# Nanobody edits against a polymerase beta nucleotidyltransferase domain protein

The target is a polymerase beta nucleotidyltransferase domain-containing protein from Gammaproteobacteria.

Target sequence: MIVLEVEYLNQVRSILRDWVPNCEVWAFGSRVHQRGLKPFSDLDLVFITEQPLDEAYCGMIKEAFSESDLPIRVDIADWSLLSDSFRELILKEHERIQ

Starting nanobody, numbered sequentially rather than by an antibody scheme: QVQLVESGGGLVQAGGSLRLSCAASGIIVRDVILAWYRQDPGKQRALVARIFASGRIKYDDSVKGRFTISRDNAKNTVHLQMNSLKPEDTAVYYCNAADLDIYRDYWGQGTQVTVSS

A model of the two together, with the target as the first chain:
């Protein structure tokens, strides 16, 4: 379960469908495990990549979220760039969003 | 190899119209995000119009109602119809394509649009 209002979740899904329709994406962090959750907590996403996303392309996705009407920030992580220990933490507590 | 080739730029009087075209090879325009950007001297490229693979379109506020982006899947081209042109529309216009399979974008060489008063 992702703790975020449905209209904001729908906006997030729409941006993901526009830019990374074929990429599996998980939510993690406080909006999933609910420890330390605050009203303005970021939404933490990880793109389940086999190779790092092109830096310019990732920049366009971040810009799309920044230009949206979302009241919270969306942080994007690239699975291919994460440490094994961080991946293990995400594997324990995540929710597929796409 | 992906190539984007812009055409249709030129000199036009204020109030006139131009139609920019971008011919794509190495990608299928139906399957990608397509955009037109502009660049003023000494500035970063700025979005003018974007059409998503879904067909959803976004315009910069300064061009809404005057410019129309469209995609021709049969000719593998994207177009920018520029109506009611103003001197401030003067810039180099670039075609951009973002591939949704490999998550990379590509740029054309640019075409100059000059609007005289």
């Amino acid at each position: 379960m992702i703790v975020l209002e449905v209209e904001y979740l729908n906006q997030v899904r729409s941006i993901l469908r526009d830019w990374v329709p074929n990429c599996e994406v998980w939510a993690f962090g406080s909006r999933v495990h609910q420890r330390g959750l605050k009203p303005f907590s970021d939404l933490d996403l990880v793109f389940i990549t086999e190779q790092p996303l092109d830096e310019a392309y990732c920049g366009m996705i971040k810009e799309a979220f920044s230009e949206s009407d979302l009241p919270i920030r969306v942080d994007i992580a690239d699975w291919s760039l994460l440490s094994d220990s961080f991946r293990e933490l995400i594997l324990k507590e995540h929710e597929r969003i796409q | 190899q992906v190539q984007l080739v812009e055409s249709g730029g030129g000199l036009v009087q204020a109030g006139g119209s131009l139609r920019l075209s971008c011919a794509a090879s190495g990608i299928i325009v139906r399957d990608v995000i397509l955009a037109w950007y502009r660049q003023d001297p000494g500035k970063q490229r700025a979005l003018v119009a974007r059409i998503f693979a879904s067909g959803r379109i976004k315009y910069d506020d300064s061009v809404k109602g005057r410019f129309t982006i469209s995609r021709d899947n049969a000719k593998n081209t994207v177009h920018l119809q520029m109506n009611s042109l103003k001197p401030e529309d003067t810039a180099v216009y670039y075609c951009n394509a973002a591939d949704l399979d490999i998550y990379r974008d590509y740029w054309g060489q640019g075409t100059q649009v000059t609007v005289s008063s």

All structures and binding effects here are computed predictions, not laboratory measurements.

Round 1. I'd call F52L/R56P/A98L/D99F a heavy loser for predicted binding. The variant has no reliable pose, so I can only reason from what it gives up. In CDR2, Phe52 lies against target Asp18 and Trp19, and Arg56 forms a salt bridge with Asp18 that proline cannot make. The two CDR3 edits add bulk beside target Tyr57.

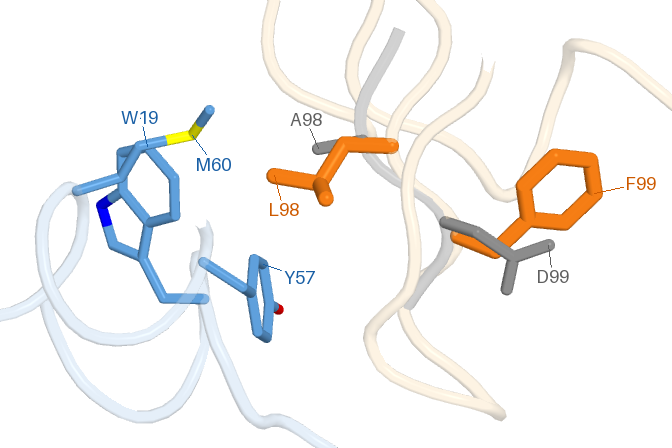
A98L and D99F near target Trp19, Tyr57 and Met60, with old side chains gray, new ones orange and the target blue. Each close-up shows one of several predicted models, with close polar atoms joined by dashes; the text counts only contacts that most of the models share.

Round 2. Here I33V/R50V/K58G/Y103L sharply lowers predicted binding, again without a dependable pose. The edits shorten two side chains resting on target Trp19 and remove Lys58's salt bridge to target Glu67. They also take away Tyr103, which contacts target Val20, Cys23, Leu53 and Tyr57 and hydrogen-bonds to the backbone of Asn22 and Cys23.

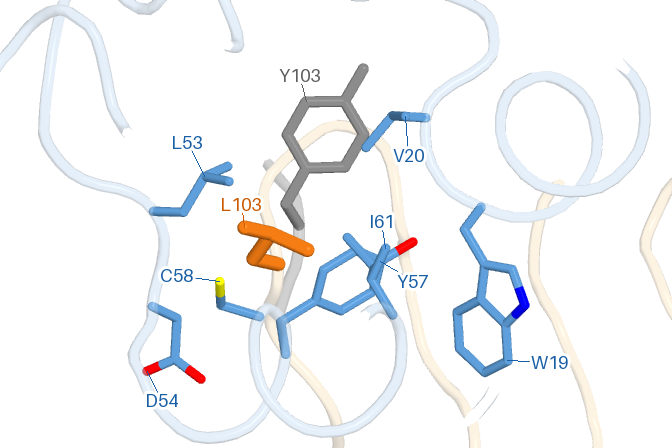
Y103L laid onto the incumbent's pose, near target Val20, Leu53 and Tyr57.

Round 3. I33F/L100G/R104P is predicted to make a far poorer binder than the incumbent. It cannot be placed with confidence. Glycine removes the leucine side chain covering target Trp19 and Pro21, phenylalanine may crowd Trp19, and proline constrains CDR3 where Arg104 meets target Asp54.

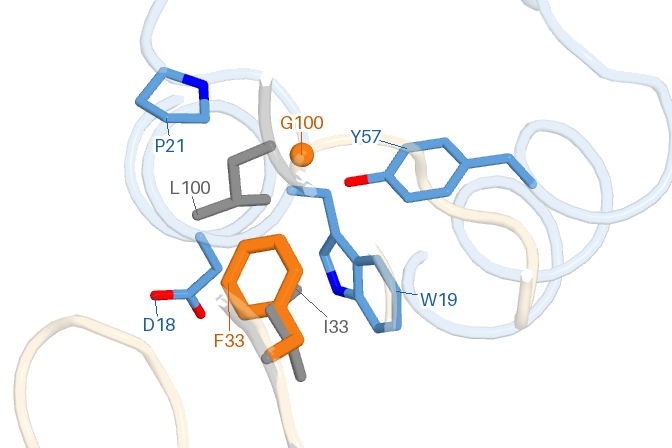
L100G and I33F laid onto the incumbent's pose, near target Trp19 and Pro21.

Round 4. A98M/Y103V/R104Y is a predicted setback. Met98 reaches more of the target than alanine does, adding Trp19 and Met60, and Tyr104 still meets target Asp54. Val103 keeps most of the tyrosine's hydrophobic partners but loses its backbone hydrogen bonds, which I suspect outweighs the extra packing.

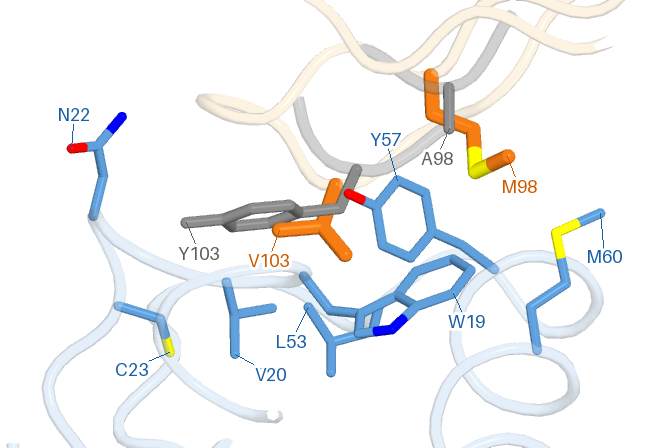
Y103V and A98M near target Trp19, Asn22, Cys23 and Tyr57.

Round 5. Were the binder to take on F52Y/L100F/D105A, the expected result would be better binding. Tyr52 and Phe100 keep their predecessors' partners. The likeliest gain is removing Asp105, whose negative charge sits close to target Asp54. Binder Arg104 now forms a salt bridge with that aspartate, framework Tyr37 hydrogen-bonds to target Glu63, and Arg50 replaces Lys58 in pairing with target Glu67. This becomes the incumbent.

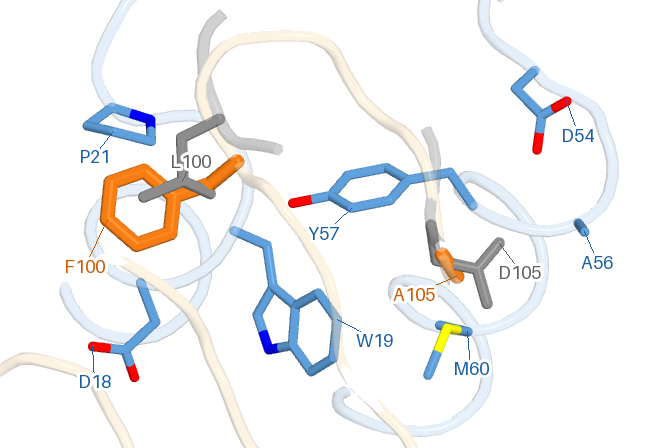
L100F and D105A near target Trp19, Pro21, Asp54 and Met60.

Round 6. I28T/V32S/A98G/F100L is predicted to improve binding. Neither CDR1 position touches the target steadily, and position 100 returns to leucine, still on target Trp19. Gly98 gives up alanine's packing and only grazes target Tyr57, while binder Asn96 gains target Met60 and Tyr103 gains target Pro21. Both new arginine salt bridges disappear. Glycine may let CDR3 settle differently, though the contacts don't establish that. All four edits carry forward into the new incumbent.

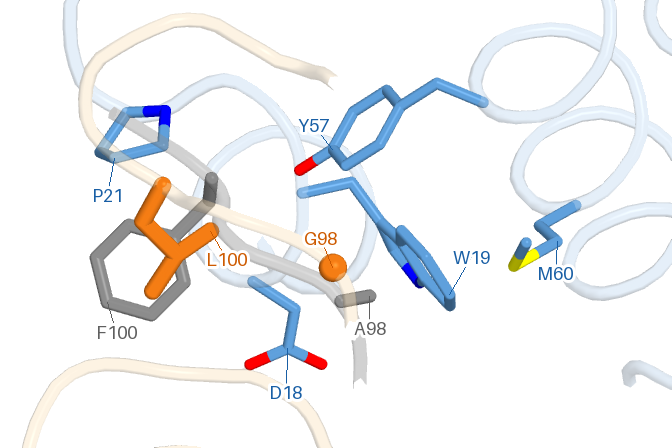
F100L and A98G near target Trp19, Pro21, Tyr57 and Met60.

Round 7. I'd call N96Y/G98A/D99N/L100R a big loser for modelled binding. Tyr96 keeps target Met60, and positions 98 and 99 make only glancing contact. Arg100 leaves target Trp19 to hydrogen-bond with the backbone of Arg17 and Asp18. Meanwhile binder Tyr103 and Ala105 lose their hydrogen bonds to target Asn22 and Asp54, suggesting that CDR3 sits less well.

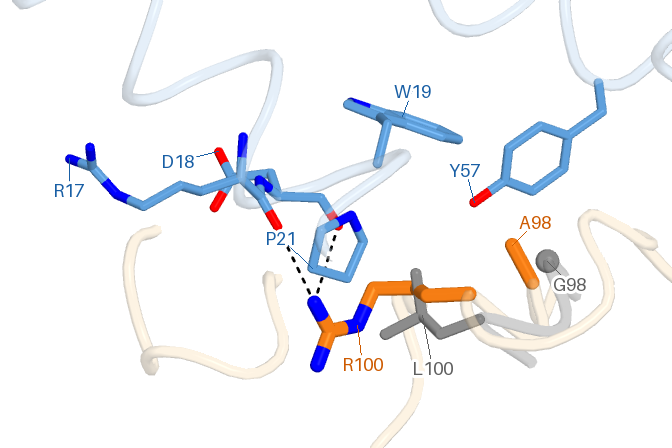
L100R and G98A near target Arg17, Asp18, Trp19 and Tyr57.

Round 8. Here G98D/R104T/A105M greatly lowers computed binding. Asp98 puts a carboxylate against target Trp19 and Tyr57, probably at a cost in desolvation. Thr104 no longer reaches target Asp54. Met105 keeps target Ala56 and Met60 but loses Tyr57 and the hydrogen bond that alanine's backbone makes to Asp54.

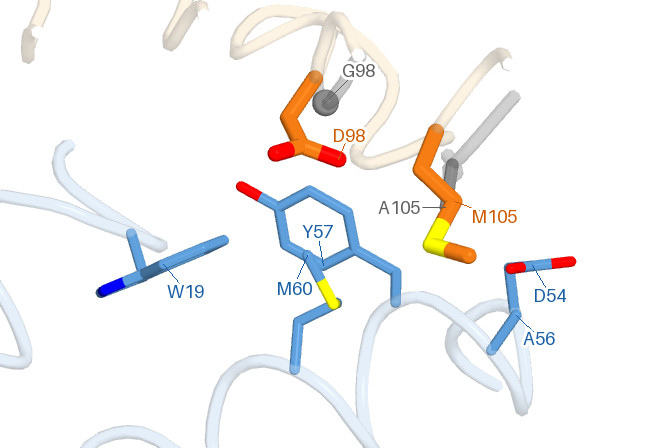
A105M and G98D near target Trp19, Asp54, Ala56 and Met60.

Round 9. G98D/L100Y/Y103R/R104K is expected to give a poorer binder than the incumbent. Lys104 gains a salt bridge to target Asp54, and Tyr100 covers target Trp19 and Pro21. But Asp98 and Arg103 both bring charge onto largely hydrophobic surface, and the hydrogen bond from position 103 to target Asn22 goes, which may explain the net loss.

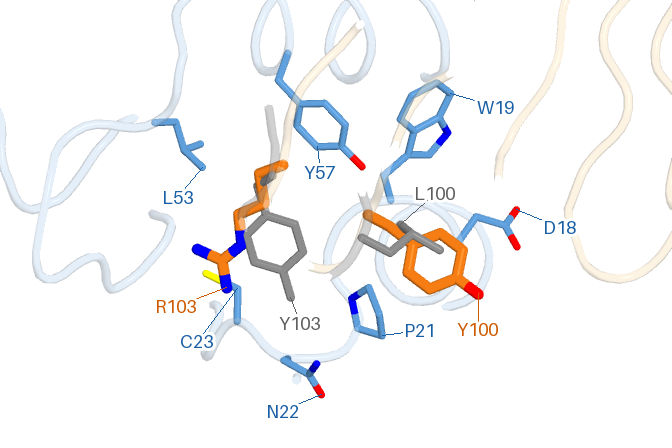
Y103R and L100Y near target Trp19, Pro21, Asn22 and Leu53.

Round 10. I33H/Y103M/R104Y comes out as a setback in the prediction. His33 stays on target Trp19 and adds a hydrogen bond to the backbone of Asp18, but binder Leu100 slips off Trp19. Tyr104 still touches target Asp54. Met103 suits the hydrophobic patch around target Val20, Leu53 and Tyr57, yet lacks tyrosine's ring and its bond to Asn22.

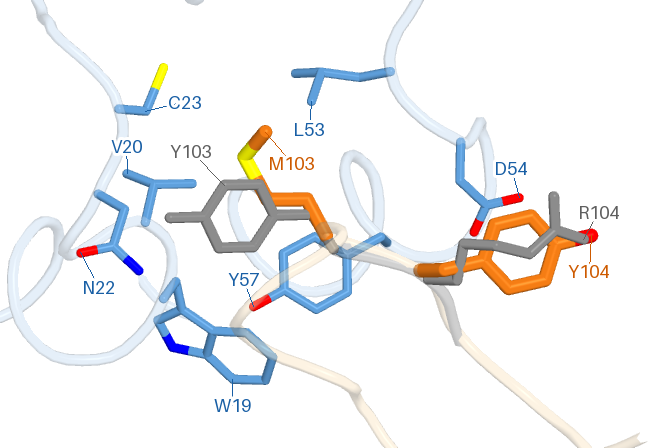
Y103M and R104Y near target Val20, Asn22, Leu53 and Asp54.

Round 11. With Y52F/S54D/A105P, the expected result is essentially no change in binding, and the incumbent stays. Phe52 keeps the tyrosine's partners, so the hydroxyl looks dispensable. Pro105 fits against target Asp54, Ala56, Tyr57 and Met60, though without the backbone hydrogen bond. The binder's new Asp54 approaches target Asp18, a repulsion perhaps offset by binder Lys58 regaining its salt bridge to target Glu67.

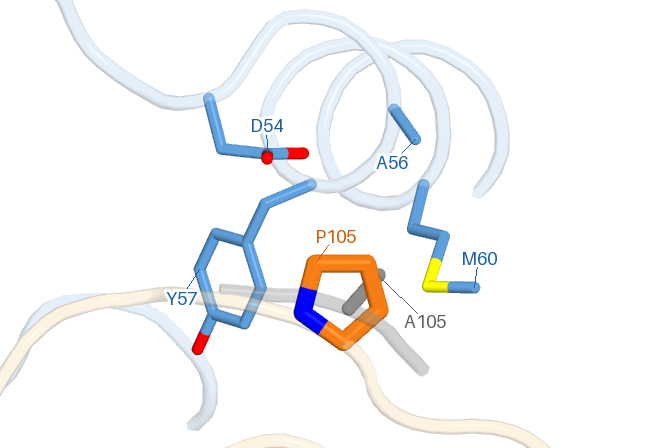
A105P near target Asp54, Ala56, Tyr57 and Met60.

Round 12. I33L/N96M/Y103E is predicted to impair binding. Leu33 and Met96 keep the existing contacts with target Trp19 and Met60. The likelier culprit is Glu103, which sets a charge among target Val20, Leu53 and Tyr57 and drops the bond to Asn22. Binder Asp101 picks up a hydrogen bond to Asn22, apparently without making up the difference.

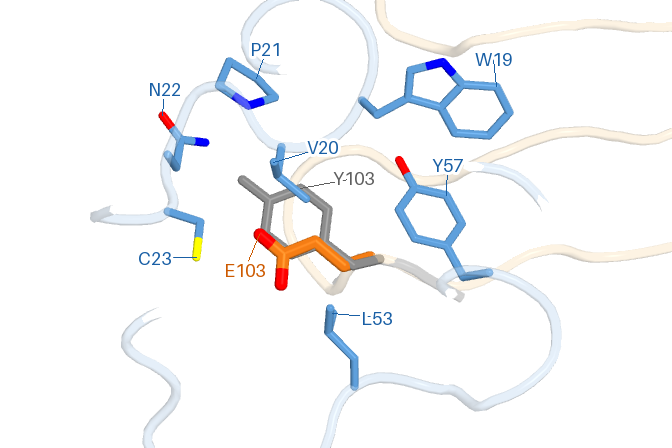
Y103E near target Val20, Asn22, Leu53 and Tyr57.

Round 13. I'd call R50I/L100D/Y103I a severe loser for predicted binding. No trustworthy pose emerges. Arg50 and Leu100 both lie on target Trp19 in the incumbent, and here one is shortened and the other made acidic. Ile103 also lacks the tyrosine's reach and hydroxyl, so the blame cannot be assigned to one edit.

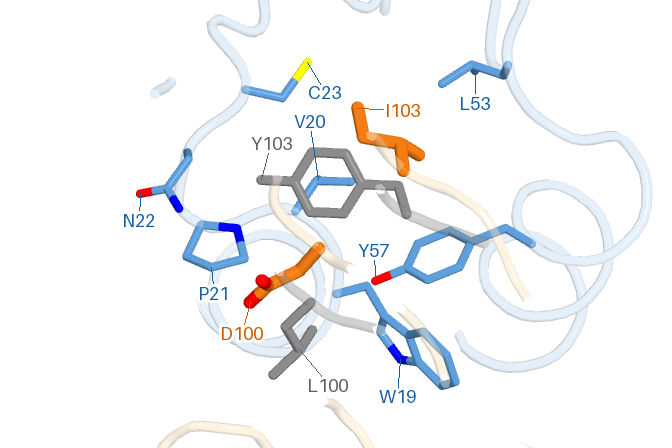
Y103I and L100D laid onto the incumbent's pose, near target Trp19, Asn22 and Tyr57.

Round 14. Here I33T/Y52W/R104K/A105V lowers modelled binding. The edited positions keep nearly all their partners, so the contacts explain little. Thr33 offers target Trp19 less hydrophobic surface, and Val105 loses the backbone hydrogen bond to target Asp54, although proline loses that too in round 11 without apparent harm.

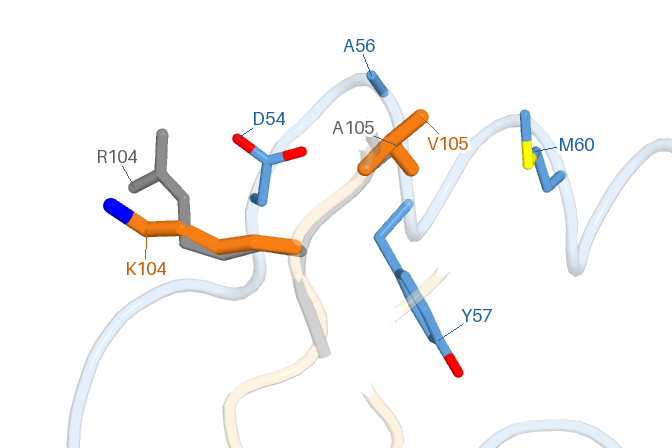
A105V and R104K near target Asp54, Ala56, Tyr57 and Met60.

Round 15. Y52F/G98A/D101I/A105P is computed to be about on par with the incumbent, which stays. Phe52 and Pro105 again seem tolerated, Ala98 rests on target Tyr57, and position 101 has no lasting contact before or after. As in round 11, binder Tyr37 and Asn96 lose target Glu63 and Met60, so those contacts appear expendable.

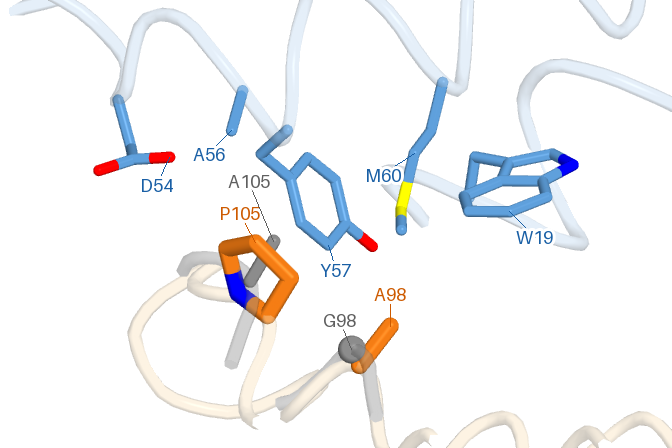
A105P and G98A near target Ala56, Tyr57 and Met60.

Round 16. I33L/G98K/R104I amounts to a predicted setback. Leu33 stays on target Trp19, but binder Tyr52 loses that contact. Lys98 brings a long, charged side chain against target Trp19, Tyr57 and Met60, while Ile104 removes the positive charge beside target Asp54. Either could plausibly account for the predicted loss.

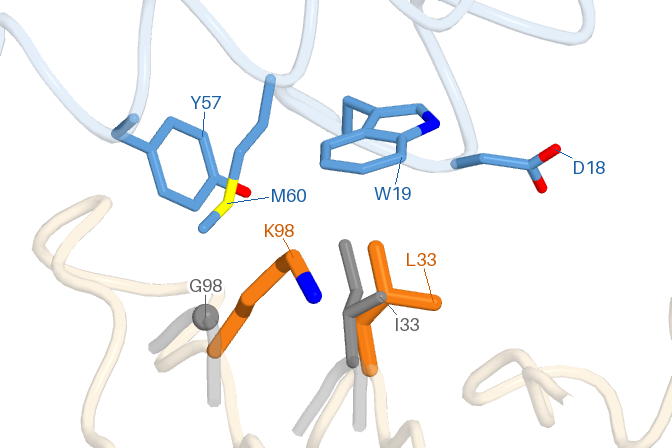
I33L and G98K near target Trp19, Tyr57 and Met60.

The best design overall comes from round 6 and carries I28T/V32S/F52Y/A98G/D105A. It is predicted to bind far better than the starting nanobody, with a confidently modelled interface.

Final sequence: QVQLVESGGGLVQAGGSLRLSCAASGITVRDSILAWYRQDPGKQRALVARIYASGRIKYDDSVKGRFTISRDNAKNTVHLQMNSLKPEDTAVYYCNAGDLDIYRAYWGQGTQVTVSS

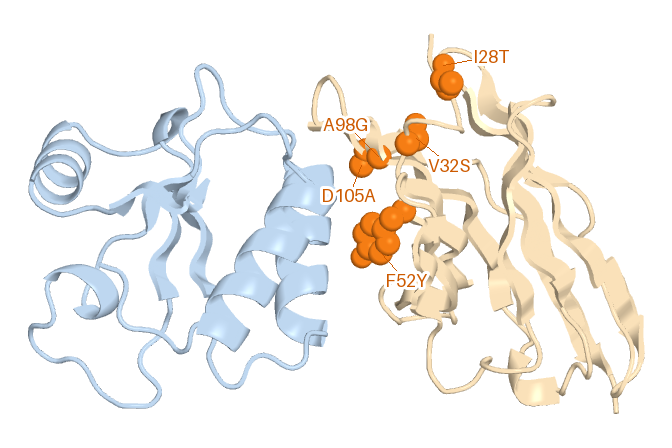
The final complex, with the target pale blue, the binder pale orange and side chains that differ from the start as orange spheres.

Since every round combines edits, the preferences for single positions are inferences. The predictions favor surrounding target Trp19 with binder Ile33, Arg50, phenylalanine or tyrosine at 52, and leucine or phenylalanine at 100, while Arg56 pairs with target Asp18. Binder Tyr103 looks central, combining packing on target Val20, Pro21, Leu53 and Tyr57 with a hydrogen bond to the backbone of Asn22. Every variant replacing it fares worse.

Beside target Asp54, the predictions favor arginine at binder position 104 and a compact, uncharged alanine or proline at 105, which also covers target Ala56, Tyr57 and Met60. Position 98 does best as glycine or alanine. The predictions disfavor bulk or charge at 98, charge at 100 or 103, and an acid at 105, and extra salt bridges do not appear to make up for disturbing this hydrophobic core.